Q: The target is a PIN domain nuclease from a toxin-antitoxin system of Pseudomonadota: MKLLLDTHILIWWANGEDFPAAVADAIAAPDATVYVSIASLWEIVIKRSLGKLTFDLDFRELLERAGFILLPIEIRHLAVLEGLPPHHRDPFDRVLVAQALCDGLTFVSADRTMPRYGATLLPVHSS

The starting design is a nanobody: EVQLVESGGGLVQAGGSLRLSCVASGIDVGLYMMAWYRQPPGNERDWVATIFYKSISYADSVKGRFTVSRDNAKNTLYLQMNSLEPEDTATYYCWDFARKIWGQGTLVTVSS

Predicted starting complex, target first:
Amino acid sequence: MKLLLDTHILIWWANGEDFPAAVADAIAAPDATVYVSIASLWEIVIKRSLGKLTFDLDFRELLERAGFILLPIEIRHLAVLEGLPPHHRDPFDRVLVAQALCDGLTFVSADRTMPRYGATLLPVHSS
Amino acid sequence: EVQLVESGGGLVQAGGSLRLSCVASGIDVGLYMMAWYRQPPGNERDWVATIFYKSISYADSVKGRFTVSRDNAKNTLYLQMNSLEPEDTATYYCWDFARKIWGQGTLVTVSS
């Protein structure tokens, strides 16, 4: 299964905060391929520079030590992004959705608005 | 080369406790993403817990009963298992995410 992590999931995990066991199980699956978008790292840098979050890990070490694959932004992703309906105003979230749709990735997020874009969402809450 | 060796398994009565060890070589357990898995007899491997940096996560079935810890001086990952139940009977493995390497496993048998 090819997963794309939401920025908040990545921050929660890196900072030792509690997060849903279903997310930890999915990331830990031996057949999972876990992607982290450059857009998420960009968002972390901005929020950190504004004093709005702490993120102590070096990004390269994070990716290597967790076995995550960096997903760059490509022109094909931007084409999908341009056509997204206006459910979100956050440019980082819109890029992540566009990448998940374009590359057929399962999106790992607690944000329930993501299905409105038609992205496949990993169920991280019991309902 | 990375090697993981589990130990500490055995026979224990329901309600009892065991501590499993995973001794690593070739990686630093304090820095790398590691997990505990278990394989019940005749079944597939199930996730138990994951540790990376400050984050520790548990499967719902073991939360509150099992605790992951590490001793960086001994390069060892531990699984403290309390309030053991017969369904906890399994071979327990440690896992390295980055290198996709399993240990050889240690058998835990919980009798009723």
């Amino acid at each position: 299964m090819k997963l794309l992590l939401d920025t908040h999931i990545l921050i929660w995990w890196a900072n030792g905060e509690d997060f849903p066991a279903a997310v930890a199980d999915a990331i830990a699956a031996p057949d999972a391929t876990v992607y982290v978008s450059i857009a998420s790292l960009w968002e972390i840098v901005i929020k950190r520079s504004l004093g709005k979050l702490t993120f102590d890990l070096d990004f390269r070490e994070l990716l290597e030590r967790a076995g995550f694959i960096l997903l760059p932004i490509e022109i094909r992703h931007l084409a999908v992004l341009e056509g997204l309906p206006p459910h979100h105003r956050d440019p980082f979230d819109r890029v992540l959705v566009a990448q998940a749709l374009c590359d057929g990735l399962t999106f790992v997020s607690a944000d329930r608005t993501m299905p409105r874009y038609g992205a496949t969402l990993l169920p991280v809450h019991s309902s | 080369e990375v090697q993981l060796v589990e130990s500490g398994g055995g026979l224990v009565q329901a309600g009892g406790s065991l501590r499993l060890s995973c001794v690593a070589s070739g990686i630093d357990v304090g820095l790398y993403m590691m997990a505990w898995y278990r394989q019940p007899p005749g079944n597939e491997r199930d996730w138990v817990a994951t540790i990376f940096y400050k984050s520790i996560s548990y499967a719902d079935s073991v939360k509150g009963r099992f605790t992951v810890s590490r001793d960086n001086a001994k390069n060892t990952l531990y699984l403290q298992m309390n309030s053991l139940e017969p369904e906890d009977t399994a071979t327990y493995y440690c896992w390295d995410f980055a290198r996709k390497i399993w240990g050889q496993g240690t058998l835990v048998t919980v009798s009723s």

How does it sit?

A: Every structure and outcome here is computed rather than measured, and numbering runs sequentially along each chain. The nanobody covers a largely helical patch. In CDR1, Leu31 and Tyr32 rest on target Arg65, while Met33 touches target Trp13, Ile27 and Ala66. CDR2 reaches target Trp13 and Leu57. CDR3 and framework aromatics cover the target stretch from Ala21 to Pro30.

Q: One mutant changes binder Tyr32 to Met, Phe52 to Met, Tyr53 to Phe and Ala98 to Ser. What happens?

A: Tyr32 lies on target Arg65, Phe52 on Trp13, Leu62, Arg65 and Ala66, and Tyr53 on Leu57; Ala98 grazes the Arg65 area. The mutant is a poorer predicted binder. It has no reliable pose, so no single substitution can be blamed.

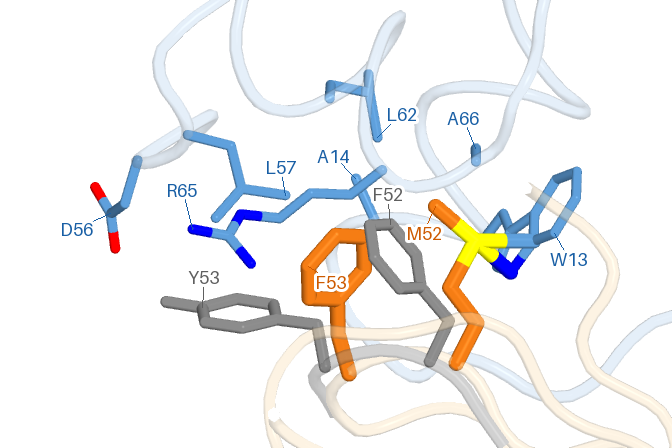
Phe52 to Met and Tyr53 to Phe near target Trp13, Leu57 and Leu62, with old side chains gray, new ones orange and target residues blue. Each close-up shows one of several predicted models, with close polar atoms joined by dashes; a bond that most other predictions lack is treated as absent in the text.

Q: What about Tyr53 to Arg alone?

A: This CDR2 ring leans on target Leu57. The modelled interaction gets weaker, and the placement becomes uncertain. Trading a ring for a flexible, charged chain may cost hydrophobic contact in this parent.

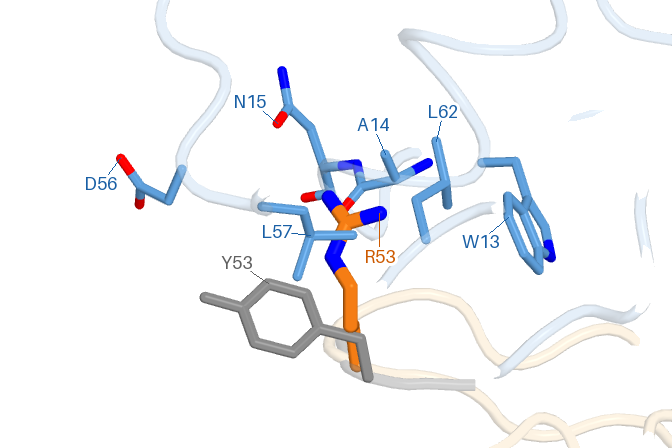
Tyr53 to Arg, laid onto the parent's pose, near target Trp13 and Leu57.

Q: And Ala98 to Lys, in CDR3?

A: Ala98 only brushes target Glu64, Arg65 and Gly67. Lysine makes a poorer predicted binder with no dependable pose. Crowding or repulsion from target Arg65 is a possible cause.

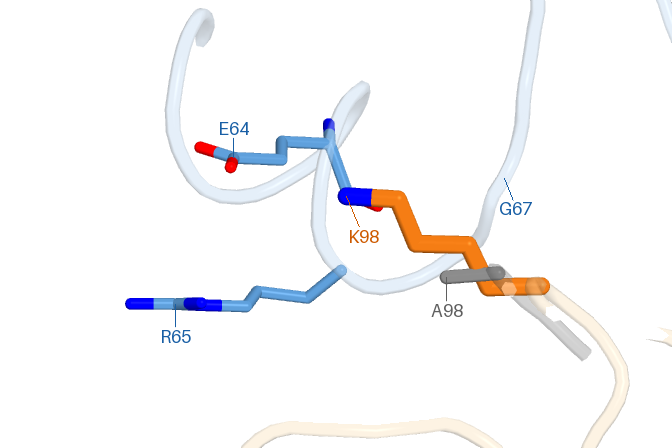
Ala98 to Lys beside target Glu64, Arg65 and Gly67.

Q: Suppose Leu31 goes to Asp, Phe52 to Tyr, Phe97 to Val and Lys100 to Phe?

A: Leu31 touches target Arg65, Phe52 sits by Trp13, Phe97 covers Ile27 and Ala28, and Lys100 skims Pro30 and Ala32. The modelled interaction weakens. No pose is trustworthy enough to show why.

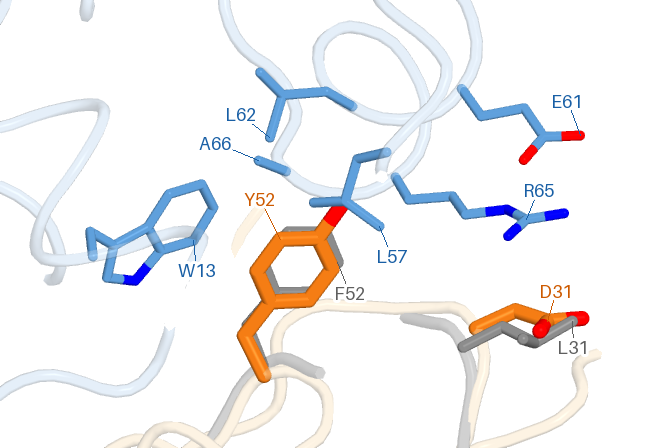
Phe52 to Tyr and Leu31 to Asp, laid onto the parent's pose, near target Trp13, Leu62 and Arg65.

Q: How do Phe52 to Glu and Tyr53 to Met fare?

A: These neighbouring rings cover target Trp13, Leu62 and Leu57. Replacing both gives a poorer predicted binder, without a settled position. A carboxylate plausibly suits this greasy patch badly, though its effect is not isolated.

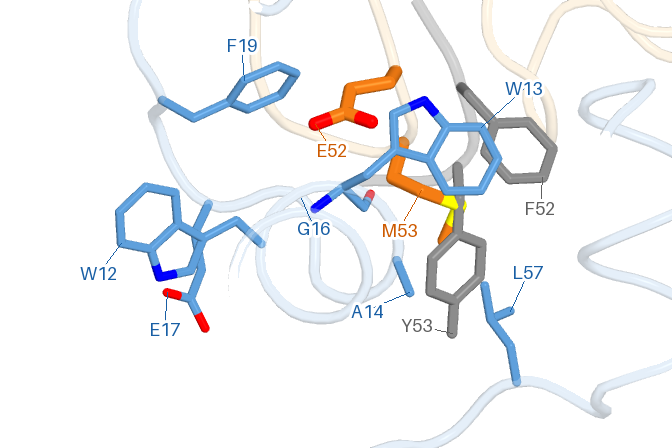
Phe52 to Glu and Tyr53 to Met with target Trp13, Phe19 and Leu57.

Q: What of Phe52 to Pro, Tyr53 to Ser, Tyr58 to Leu and Phe97 to Tyr?

A: Besides those same rings, this alters Tyr58, just reaching target Ala21, and Phe97, over Ile27 and Ala28. The modelled interaction is weaker and the docking unresolved. Lost aromatic surface in CDR2 may contribute.

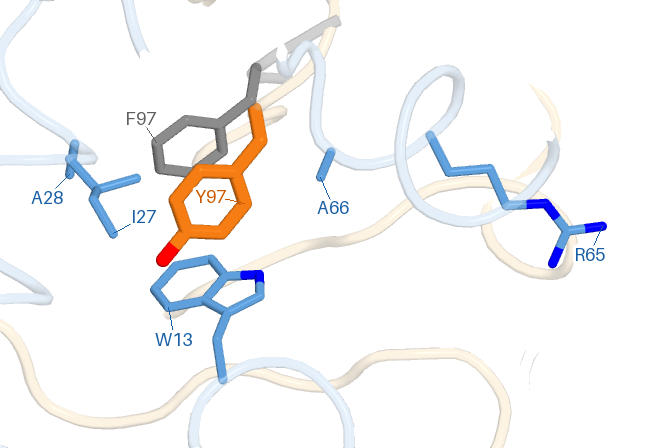
Phe97 to Tyr near target Trp13, Ile27 and Ala28.

Q: Take Leu31 to Glu, Tyr32 to Phe, Thr50 to Ser and Tyr53 to Gln.

A: The first two meet target Arg65, Thr50 lightly touches Ala24 and Ala28, and Tyr53 meets Leu57. This is a poorer predicted binder. With no credible pose, the cause stays open.

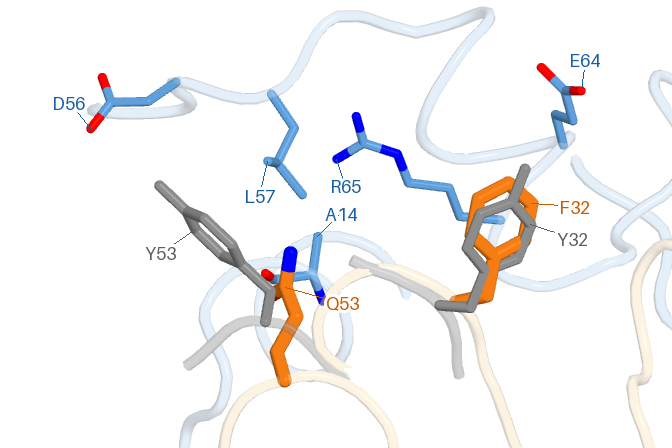
Tyr53 to Gln and Tyr32 to Phe near target Leu57, Glu64 and Arg65.

Q: What does Met33 to Ala do?

A: Met33 presses against target Trp13, Ile27 and Ala66, and its backbone hydrogen-bonds to that of Arg65. The modelled interaction gets much stronger, and this mutant becomes the parent. Ala33 itself only grazes target Arg65 and Ala66, but binder Thr50 gains a hydrogen bond to the target's Ala24 backbone, and binder Ala98 settles on target Ala66. Methionine's bulk probably kept the surrounding surfaces from seating properly.

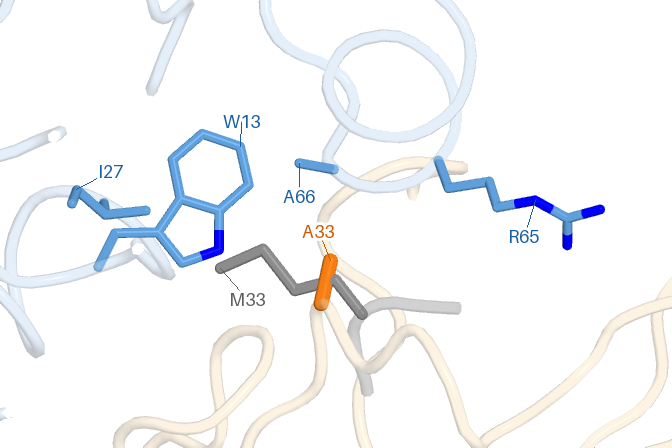
Met33 to Ala facing target Trp13, Ile27, Arg65 and Ala66.

Q: On that parent, how about Thr50 to Ala with Phe52 to Trp?

A: Thr50 makes that bond to target Ala24, and Phe52 now lies on Trp13 and Ala66. The result is a much poorer predicted binder. Ala50 has no lasting contact, while Trp52 spreads over target Trp13, Phe19, Ile27 and Ala28. Binder Tyr32 gains a bond to target Glu64, but binder Ser57 and Trp95 lose theirs to the target backbone. The missing hydroxyl, the larger ring or both may shift the fit.

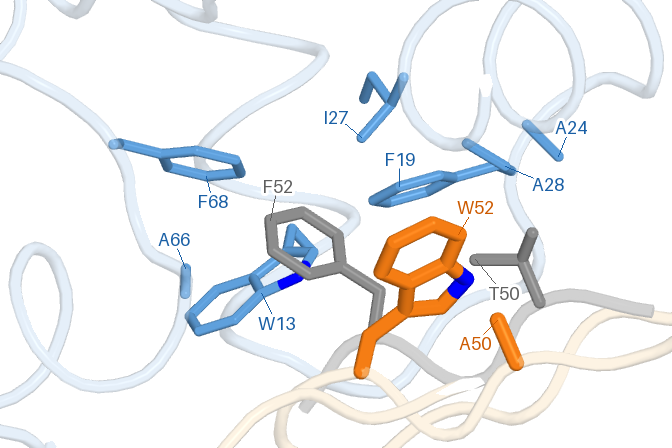
Phe52 to Trp and Thr50 to Ala among target Trp13, Phe19, Ala24 and Ile27.

Q: And Ala33 to Lys with Ser55 to Tyr?

A: Ala33 sits just off target Arg65 and Ala66, and Ser55 skirts Trp13 and the Gly16 loop. The modelled interaction weakens sharply, leaving no reliable pose. Both side chains grow, so crowding is plausible at either site.

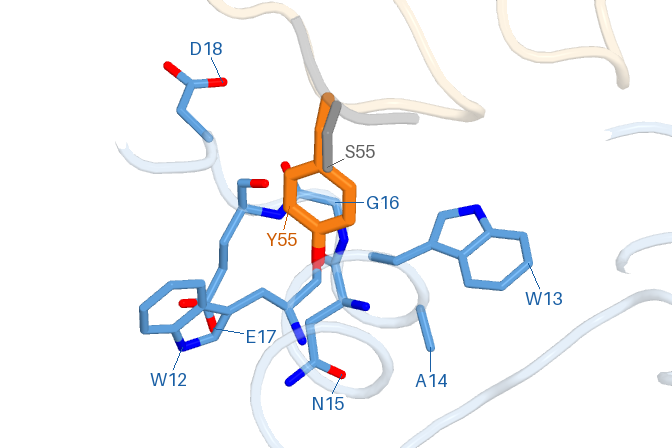
Ser55 to Tyr, laid onto the parent's pose, beside target Trp13, Gly16 and Glu17.

Q: What comes of Ser57 to Ala and Phe97 to Ile?

A: Binder Ser57 hydrogen-bonds to the target's Phe19 backbone, and Phe97 covers Ile27 and Ala28. The pair yields a better predicted binder, and both are kept. Ala57 gives up the bond, while Ile97 holds the same partners. Binder Tyr32 gains packing and a hydrogen bond with target Glu64, though binder Ala98 eases off target Ala66. Smaller side chains may let the nanobody settle differently, but neither earns the credit alone.

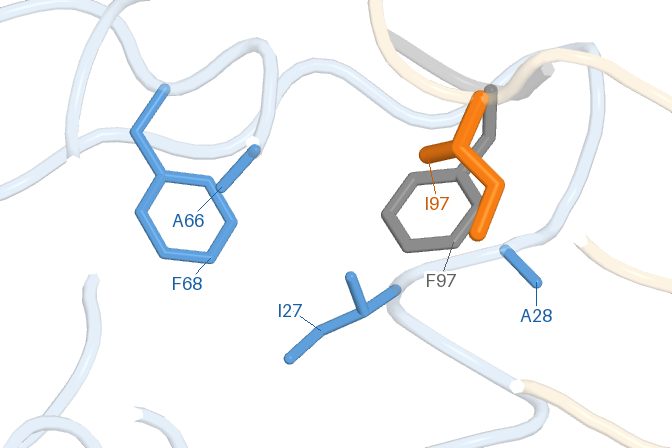
Phe97 to Ile against target Ile27, Ala28 and Ala66.

Q: Consider Tyr32 to Thr, Lys54 to His, Ala57 to Val and Ala98 to Leu.

A: Tyr32 engages target Glu64 and Arg65. The others make glancing contact: Lys54 near target Asn15, Ala57 near Phe19 and Ala98 near Ala66. A far poorer predicted binder results, with no convincing placement. The enlarged alanine sites may lack room.

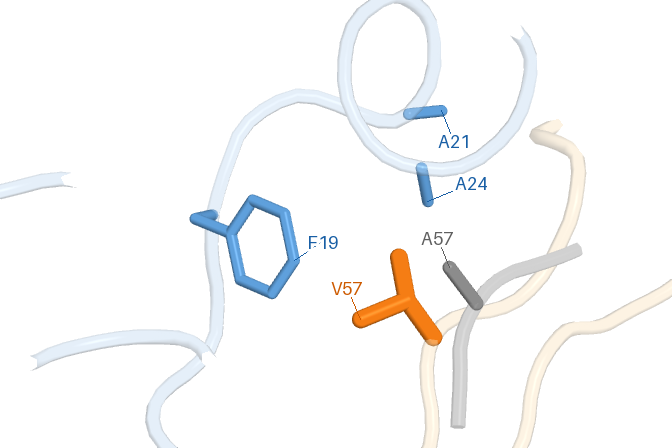
Ala57 to Val near target Phe19, Ala21 and Ala24.

Q: What about Thr50 to Trp and Ala57 to Tyr?

A: Thr50 bonds to target Ala24, and Ala57 hardly reaches Phe19, Ala21 and Ala24. The modelled interaction becomes much weaker. Yet Trp50 touches target Trp13, Phe19, Ala24, Ile27 and Ala28, and Tyr57 bonds to the Glu17 and Phe19 backbone. Meanwhile binder Leu31 loses target Arg65, and binder Tyr32 loses target Glu64. The big rings may lever CDR1 away, so added local contact need not help.

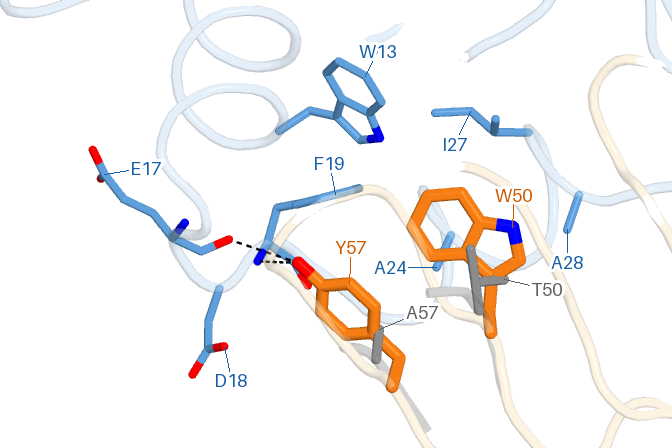
Thr50 to Trp and Ala57 to Tyr by target Trp13, Glu17, Phe19 and Ala24.

Q: And Tyr32 to Asn by itself?

A: Tyr32 hydrogen-bonds to target Glu64 and lies against it and Arg65. The modelled interaction is essentially unchanged, and the parent stays. Asn32 bonds to target Arg65 instead, so one polar contact apparently stands in for another.

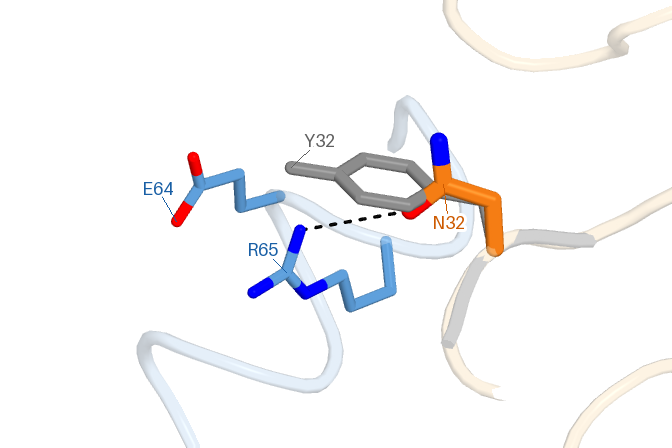
Tyr32 to Asn beside target Glu64 and Arg65.

Q: What if Tyr32 to Asn comes with Trp95 to Leu?

A: Tyr32 again starts on target Glu64 and Arg65, while Trp95 bonds to the Ala28 backbone and rests on Pro30. This mutant is a much poorer predicted binder. Leu95 merely touches target Ala28, Asn32 scarcely reaches target Arg65, and binder Tyr37, Thr50 and Lys100 lose their bonds to the target backbone. Since Asn32 alone is neutral, losing Trp95 is the likely cause. Leucine has neither its broad ring nor its hydrogen-bond donor.

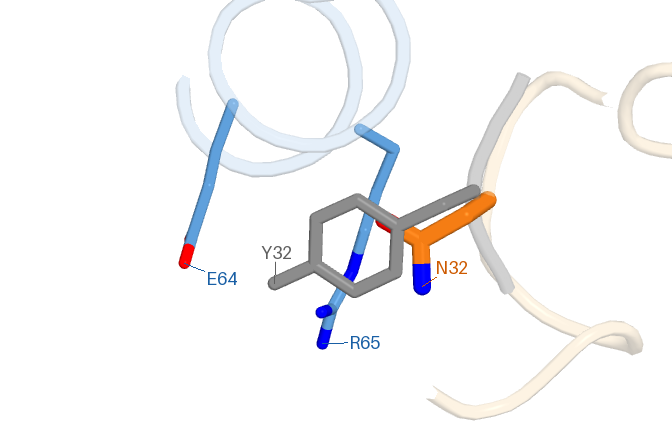
Tyr32 to Asn, in the double mutant, near target Glu64 and Arg65.

Q: How about Leu31 to Gln, Tyr32 to Asn, Tyr53 to Arg and Ser55 to Thr?

A: Leu31 and Tyr32 flank target Arg65, Tyr53 touches Leu57, and Ser55 bonds to the Trp13 backbone. The modelled interaction gets stronger, and all four are carried forward. Gln31 adds a hydrogen bond to target Arg65, Asn32 lies against that arginine, and Arg53 keeps target Leu57. Thr55 bonds to the target backbone at Trp13 and Gly16 and touches Phe19. Binder Ala33, Tyr37 and Phe52 also gain packing. The new hydrogen bonds may explain the gain, but none is isolated. Arg53 alone hurt the starting design, so its effect seems to depend on context.

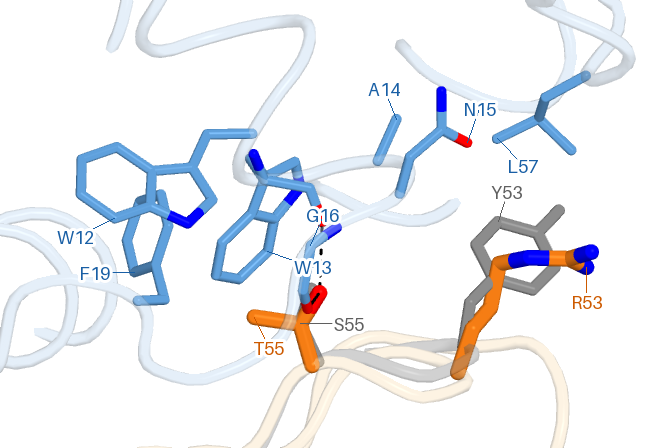
Ser55 to Thr and Tyr53 to Arg near target Trp13, Gly16, Phe19 and Leu57.

Q: And Arg53 to Glu, Tyr58 to Leu, Ile97 to Val and Lys100 to Pro?

A: Arg53 meets target Leu57, Tyr58 brushes Ala21, Ile97 covers Ile27 and Ala28, and Lys100 bonds to the Ala29 and Ala32 backbone. The modelled interaction is far weaker, with no dependable pose. Proline cannot donate those bonds and valine offers less surface, but the blame cannot be divided.

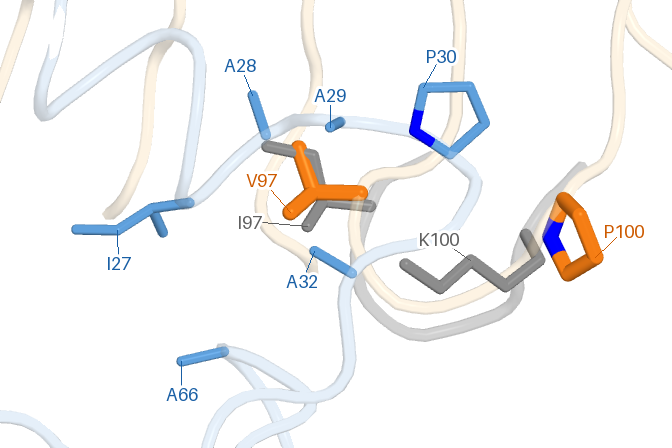
Ile97 to Val and Lys100 to Pro near target Ile27, Ala28, Ala29 and Ala32.

Q: Which design comes out best?

A: It carries Gln31, Asn32, Ala33, Arg53, Thr55, Ala57 and Ile97, and is a far better predicted binder than the start, with a confidently modelled interface: EVQLVESGGGLVQAGGSLRLSCVASGIDVGQNAMAWYRQPPGNERDWVATIFRKTIAYADSVKGRFTVSRDNAKNTLYLQMNSLEPEDTATYYCWDIARKIWGQGTLVTVSS

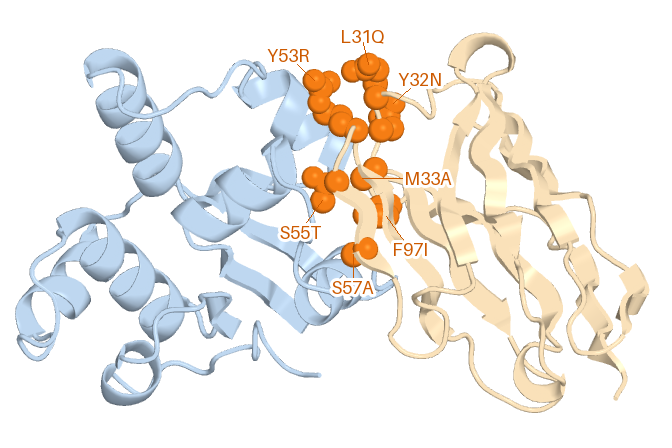
The final complex, with the target pale blue, the binder pale orange and side chains that differ from the start as orange spheres.

Q: What does this target want from a binder?

A: The predictions favor a close fit, most clearly through a small residue at binder position 33, facing target Trp13 and Arg65. They favor hydrophobic cover from binder Phe52 over target Trp13 and Leu62, Ile97 over Ile27 and Ala28, Trp47 over the Ala24 helix, and Trp95 and Trp102 over Pro30.

Around that core, the favored design offers hydrogen-bond donors to the target backbone from binder Tyr37, Thr50, Thr55, Trp95 and Lys100. Neutral polar residues at binder positions 31 and 32 suit target Arg65.

The predictions argue against replacing binder Trp95 with leucine or putting lysine at 98. They also disfavor added bulk at binder positions 33, 50, 52 and 57, although the evidence for the last three comes only from combined substitutions.